# A nanobody against acylphosphatase

Our target was acylphosphatase: MKRVRVKIFGRVQGVFFRYNTRKIAERLGVKGWIRNCEDGSVEAVFEGEDKAVDKIIKWCHKGPSLAKVEKVDVEEEIYRGEFKDFRIVY

The starting nanobody, numbered sequentially along its chain, was: QVQLQESGGGLVQAGGSLRLSCAASGSTAGILTMGWYRQAPGKEREFVAGINLLGGTKYADSVKGRFTISRDNDTVYLQMNSLKPEDTAVYYCAASDDLFDLAPSSMDYWGQGTQVTVSS

Every structure and binding effect here is a computed estimate that experiments would still have to confirm.

## The CDR3 and CDR1 loops

We began with L to Y at position 99, in the binder's CDR3. The predicted interaction with the target suffered relative to the starting design, our reference. Tyrosine brought an aromatic ring and a hydroxyl, but neither sequence could be placed reliably on the target, so we had no contacts to explain the drop.

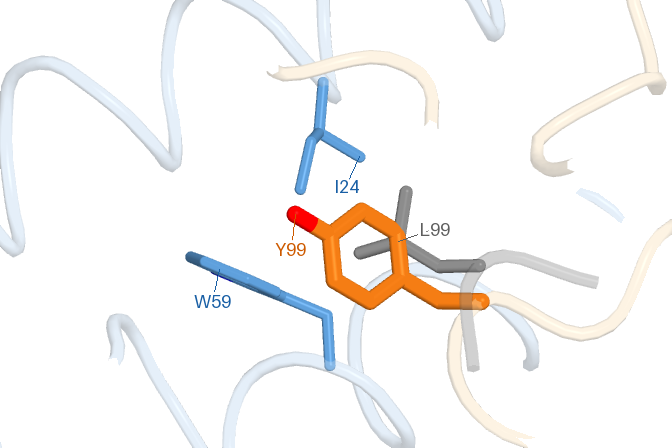
L to Y at binder position 99 near the target's I24 and W59, with the old side chain gray, the new one orange and target residues blue. Dashes in these pictures mark polar contacts in a single prediction; a bond that most other predictions lack is treated as absent in the text.

The next candidate made the same exchange in CDR1, L to Y at position 32. It seemed that this left predicted affinity lower. The binding mode was uncertain with either residue, so the cause stayed unknown.

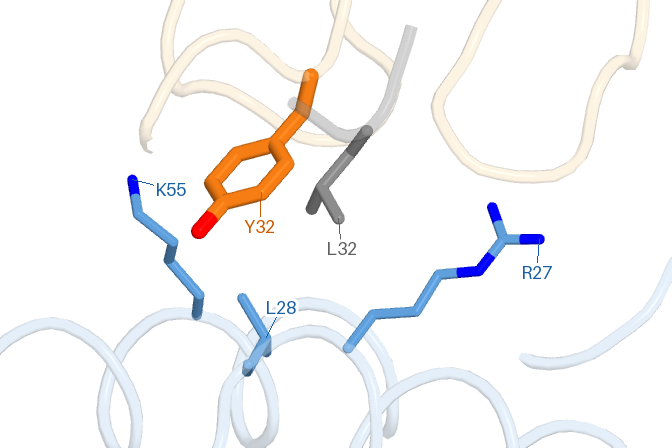
L to Y at binder position 32, with the target's R27, L28 and K55.

Back in CDR3, F to I at position 100 was computed to be unfavorable for binding. A flat ring had given way to a smaller, branched side chain, but without a dependable model of either complex we could not point to a lost contact.

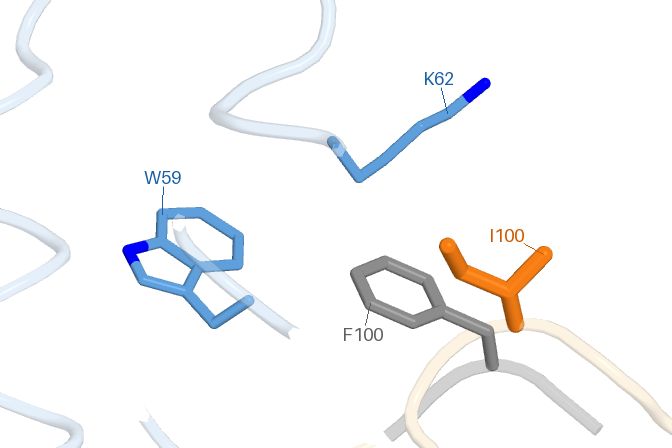
F to I at binder position 100, with the target's W59 and K62.

## CDR2 and its neighboring loops

Then came L to K at position 53 and L to V at position 54, both in CDR2, along with L to F at position 99. Compared with the reference, this binder showed a loss of predicted affinity. It had gained a positive charge and reshaped two greasy side chains without settling into a clear orientation.

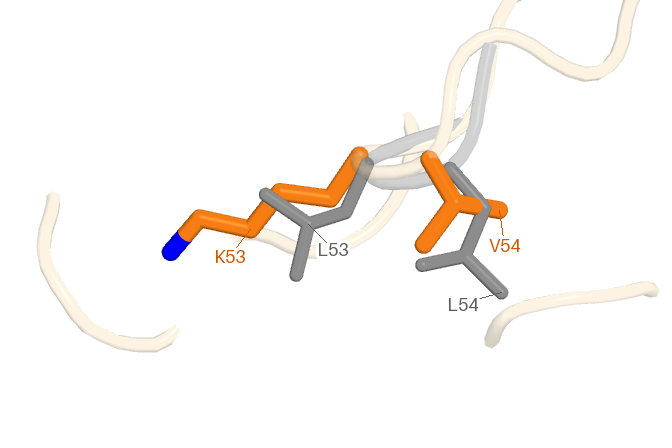
L to K at position 53 and L to V at position 54, with the old binder laid onto the new pose and no target residue near enough to draw.

Another candidate rewrote a stretch of CDR3: D to L at position 98, L to E at position 99 and F to L at position 100. The modelled interaction suffered. In effect, the negative charge moved one place along and the ring disappeared. Docking remained ambiguous, and the three effects could not be separated.

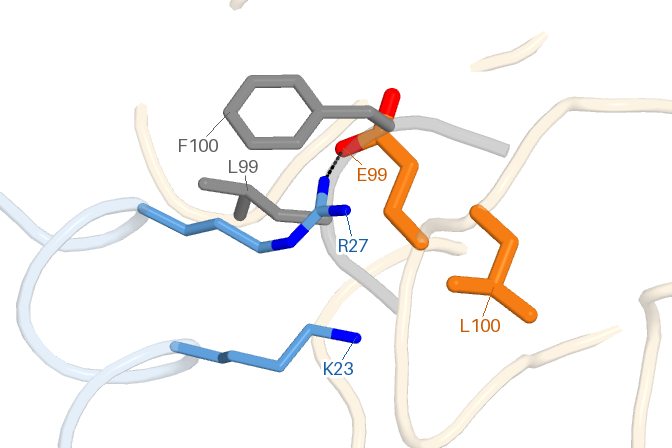
L to E at position 99 and F to L at position 100, with the old binder laid onto the new pose and the target's K23 and R27.

We then had T to W at position 28, I to E at position 31 and L to F at position 99. Together they appeared to leave computed affinity lower. Two new aromatic side chains and an acid in CDR1 produced no trustworthy interface to interpret.

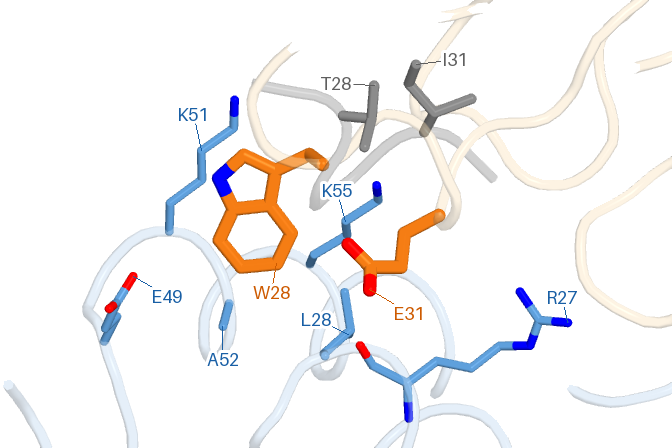
T to W at position 28 and I to E at position 31, with the old binder laid onto the new pose and target residues including R27, L28 and K55.

The combination of I to R at position 31, L to S at position 32 and L to I at position 54 was predicted to be unfavorable for binding. CDR1 had traded two hydrophobic residues for polar ones, though with the placement still unresolved we could not say whether that mattered.

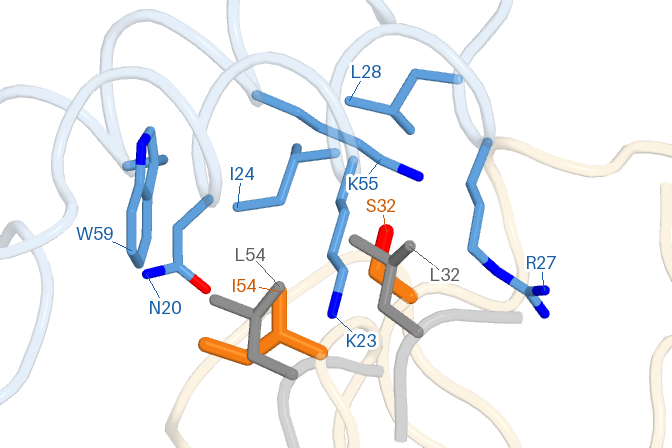
L to S at binder position 32 and L to I at position 54, with target residues including I24, R27, L28 and W59.

Next were I to L at position 31, L to A at position 53 and D to N at position 97. Against the reference, the binder carrying them lost modelled affinity. Here an isomer swap, a shortened side chain and a neutralized acid came together, with no firm contacts to tell them apart.

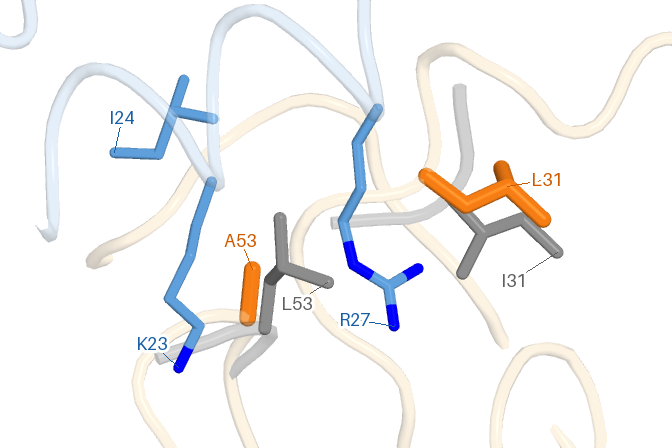
I to L at binder position 31 and L to A at position 53, with the target's K23, I24 and R27.

With L to F at position 54 alone, the computed interaction suffered. A larger hydrophobic group in CDR2 did not define where the nanobody sat, and the starting design remained the reference.

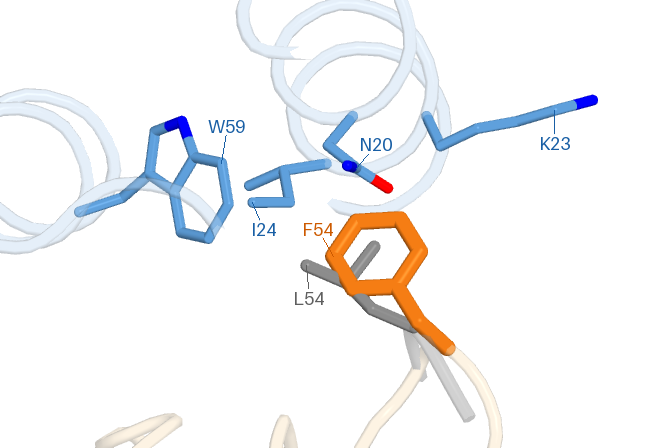
L to F at binder position 54, with the target's N20, K23, I24 and W59.

In CDR1, the next substitution was G to F at position 30. This seemed to leave predicted affinity far higher. With glycine there had been no credible docking arrangement; now there was one, with F30 lying against the target's L28, K51, A52 and K55.

Why might a ring suit that spot? All four are helical residues. Leucine and alanine offer a nonpolar floor, and each lysine has a hydrocarbon stem beneath its charged tip. Phenylalanine probably supplied an anchor that glycine, with no side chain, could not, and it may also have made the loop less floppy. This candidate became the reference.

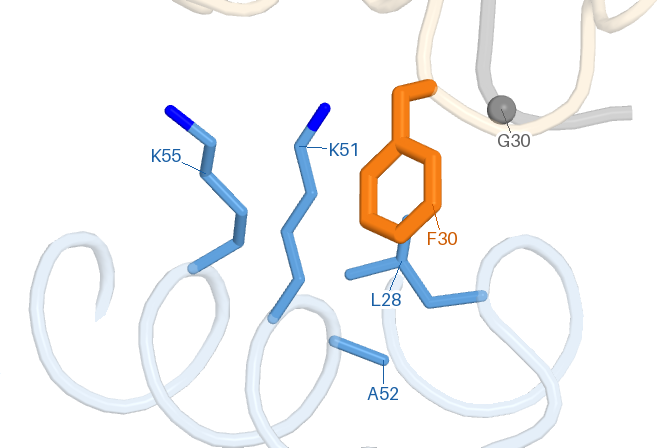
G to F at binder position 30, with the target's L28, K51, A52 and K55.

On that background, F to L at position 100 was predicted to be strongly unfavorable for binding. The binder's F100 had rested on both W59 and K62 of the target, whereas leucine reached only K62. The likely lesson was that the tryptophan needed a broad aromatic partner. That also fitted the earlier result with isoleucine, although we had no contacts to check there. F100 stayed.

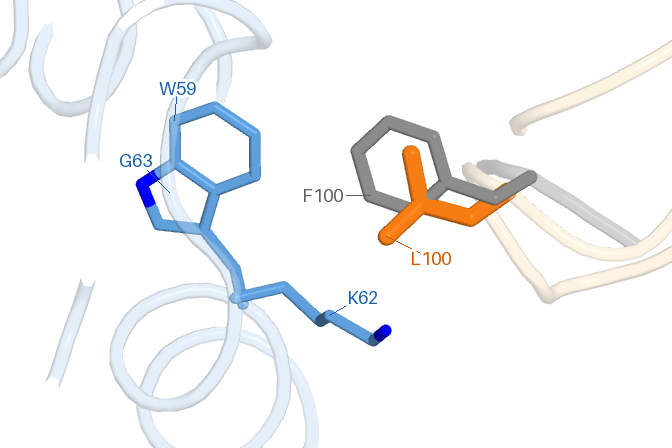
F to L at binder position 100, with the target's W59, K62 and G63.

## The target surface around R27

We came to A to K at position 29, in CDR1. In comparison to the reference, this binder showed a large gain in predicted affinity. Alanine had contributed only a backbone hydrogen bond to the target's R27. Lysine kept that bond, packed against the target's L28, hydrogen-bonded to its backbone, and formed a salt bridge with E49 in a target loop.

Notice that E49 was an acid beside an otherwise very basic surface, and a long, flexible, positive side chain was well suited to reach it. There were changes farther away, too. The binder's D97 gained a salt bridge to K51 and a backbone hydrogen bond to K55, while F30 lost its packing on K55. Some of the benefit may therefore have come from a reseating of the interface. K29 joined F30 in the reference.

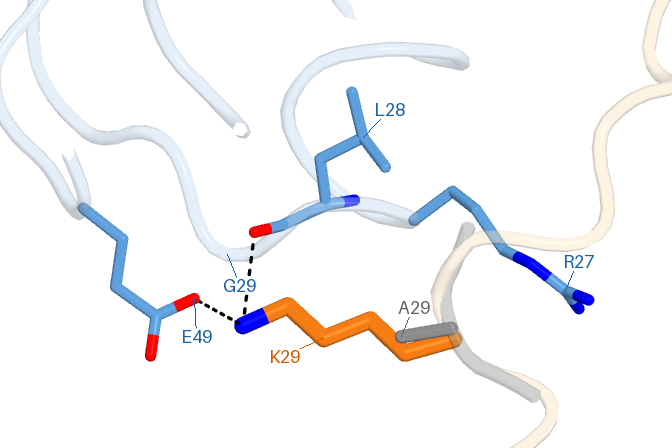
A to K at binder position 29, with the target's R27, L28, G29 and E49.

The following candidate combined I to V at position 31, L to I at position 53 and G to N at position 56. Its modelled interaction with the target benefited. V31 retained the backbone hydrogen bond to the target's R27 that isoleucine had made. I53 sat against the target's I24 and R27, as leucine had, but gave up a backbone hydrogen bond to K23. Position 56 made no lasting contact before or after.

So these contacts did not explain the gain, and no single substitution could take the credit. All three were carried forward into the new reference.

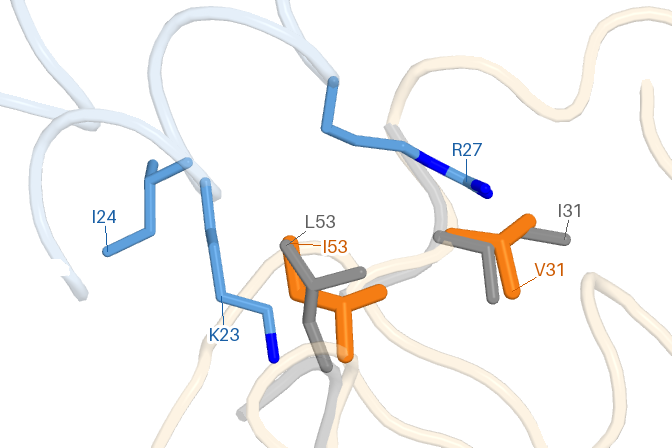
I to V at binder position 31 and L to I at position 53, with the target's K23, I24 and R27.

## The target's helical face

Now consider F to W at position 30, L to E at position 54 and D to W at position 98. These appeared to leave computed affinity far lower. In the reference, F30 lay against the target's L28, A52, K51 and, once again, K55. The binder's L54 nestled among N20, K23, I24 and W59, and its D98 formed a salt bridge with K58.

After the substitutions, no reliable complex remained. Tryptophan may have been too bulky at position 30, glutamate may have been costly to bury beside I24 and W59, and position 98 no longer had a charge to offer K58. Any of these could have contributed.

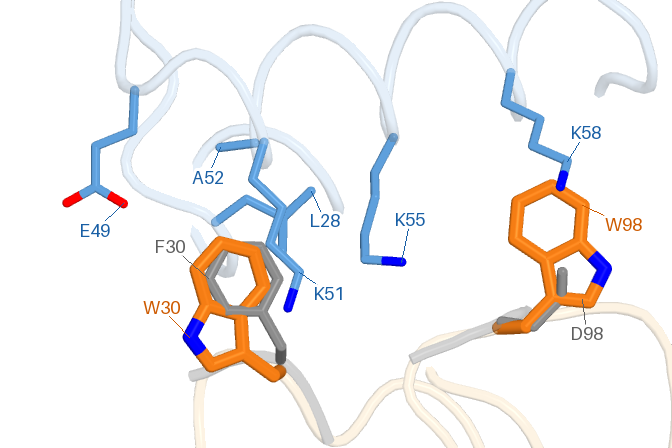
F to W at binder position 30 and D to W at position 98, with target residues including L28, K51, K55 and K58.

A related set was F to W at position 30, L to D at position 54 and L to R at position 99. It was predicted to be highly unfavorable for binding. Again the defined binding mode dissolved. The binder's L99 had covered the target's I24 and W59, the same hydrophobic pair that L54 touched, so this candidate put charges at two positions facing a greasy patch. That was a plausible cause, but W30 appeared in both of these candidates and was never tested alone.

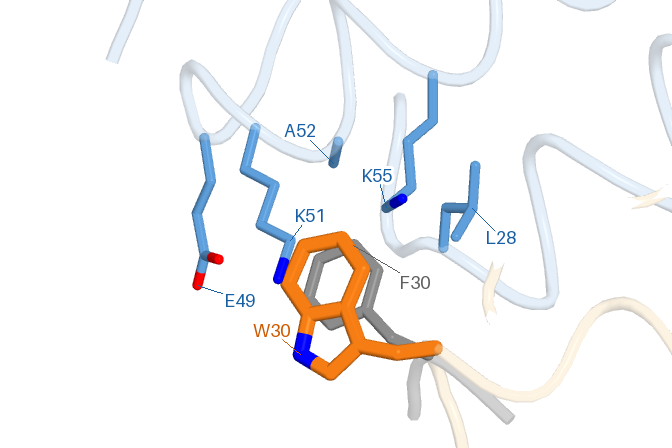
F to W at binder position 30, with the target's L28, E49, K51, A52 and K55.

Then we had I to E at position 53, D to Q at position 97 and F to D at position 100. Relative to the reference, this binder showed a steep loss of predicted affinity. E53 gained a salt bridge to the target's R27 and still packed against it, but let go of I24. Q97 kept its packing on K55 and hydrogen-bonded to K51, yet lost the salt bridges to both lysines and the backbone bond to K55. D100 left W59 and only grazed K62, and the binder's L99 also came away from I24.

You might expect extra acids to suit so basic a target. Here, one new ion pair apparently could not repay the loss of two others and much of the hydrophobic packing.

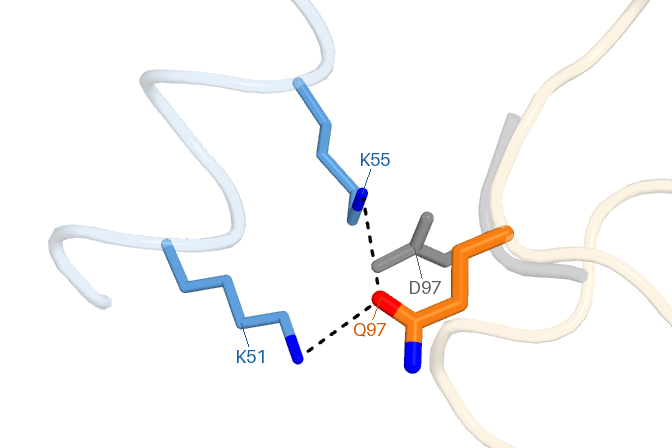
D to Q at binder position 97, with the target's K51 and K55.

## CDR1 beside R27 and L28

With V to K at position 31, the computed interaction suffered badly. Valine had bonded to the target's R27 through its backbone, which lysine could in principle also do, yet the binder no longer docked convincingly. One reading was that a positive side chain was unwelcome so near the arginine; another was that the loop needed a compact hydrophobic residue to hold its shape. V31 was retained.

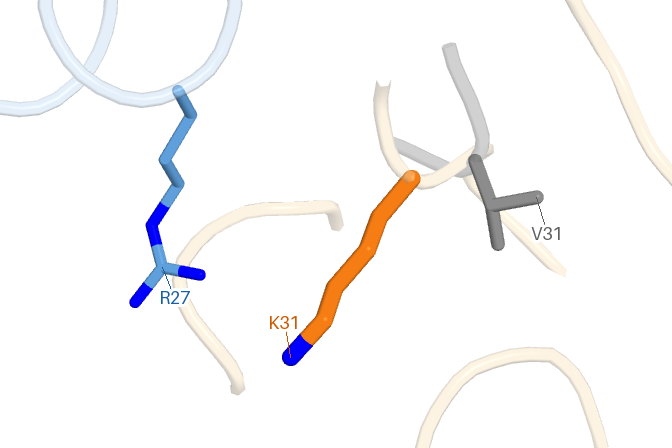
V to K at binder position 31, with the target's R27.

Two places back came K to D at position 29. It seemed to leave modelled affinity lower. Aspartate preserved the backbone hydrogen bond to the target's R27, but the salt bridge to E49 and both contacts with L28 were gone. Short and negative, it was left with just the contact alanine had made, which supported the idea that lysine's reach and charge mattered.

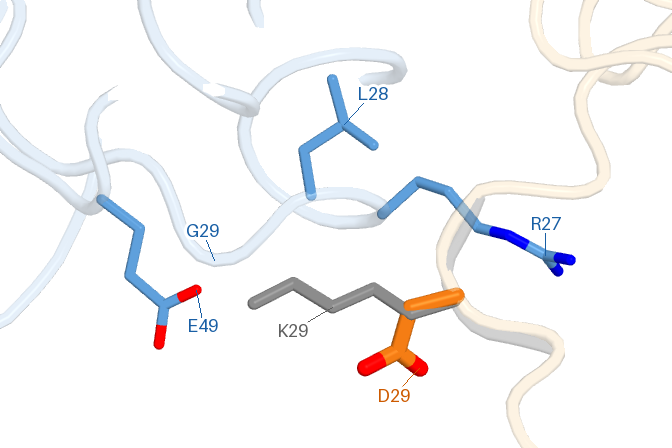
K to D at binder position 29, with the target's R27, L28, G29 and E49.

The substitution L to T at position 32 was computed to be unfavorable for binding. Leucine had only brushed the target's R27 and L28, and threonine brushed L28 alone. Meanwhile, the binder's D97 lost its backbone hydrogen bond to K55. Such light direct contacts suggested an indirect role, with L32 perhaps helping to position the neighboring CDR3.

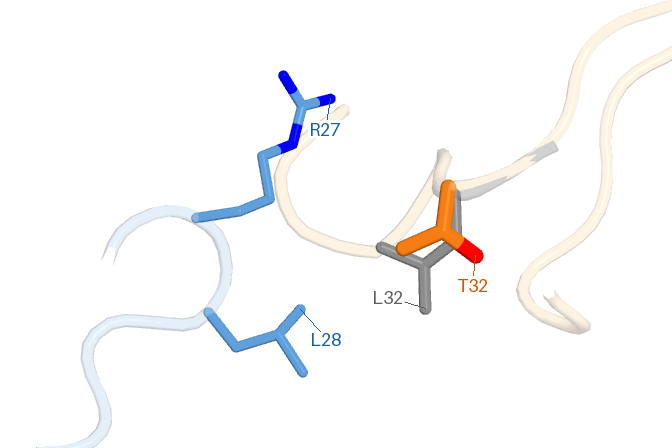
L to T at binder position 32, with the target's R27 and L28.

## The interface as a whole

The best design overall carried A to K at position 29, G to F at position 30, I to V at position 31, L to I at position 53 and G to N at position 56. It had a confidently modelled interface and was predicted to bind far better than the start.

Its sequence was: QVQLQESGGGLVQAGGSLRLSCAASGSTKFVLTMGWYRQAPGKEREFVAGINILGNTKYADSVKGRFTISRDNDTVYLQMNSLKPEDTAVYYCAASDDLFDLAPSSMDYWGQGTQVTVSS

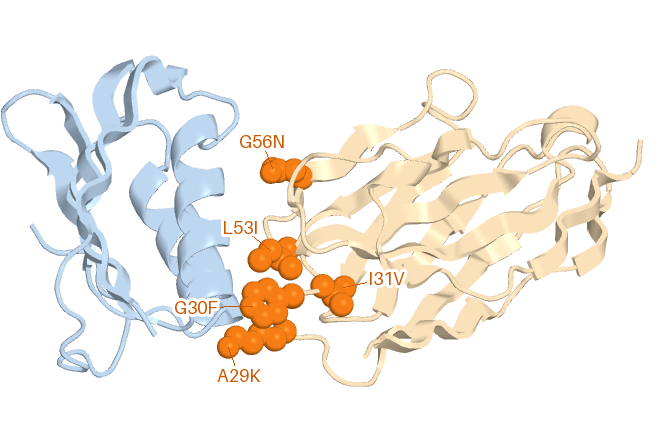
The final complex, with the target pale blue, the binder pale orange and side chains that differ from the start as orange spheres.

So what did this target want? The predictions favored hydrophobic side chains on its helical face: phenylalanine at binder position 30 against L28, A52 and the flanking lysines, and another at position 100 against W59 and K62. Aliphatic residues at positions 53, 54 and 99 covered I24, with the latter two also reaching W59.

Around that core, they favored charges matched to specific partners: lysine at position 29 for the target's E49, aspartate at 97 for K51 and K55, and aspartate at 98 for K58. The target's R27 was held by backbone hydrogen bonds from binder positions 28, 29 and 31 and a salt bridge from the framework's D74, although the like-charged framework R71 also lay close.

The predictions argued against a smaller aliphatic residue at position 100, lysine at 31, an acid at 29 and threonine at 32. Less certainly, because these came only in combinations, they discouraged tryptophan at 30, removing the acids at 97 and 98, and placing charges over I24 and W59.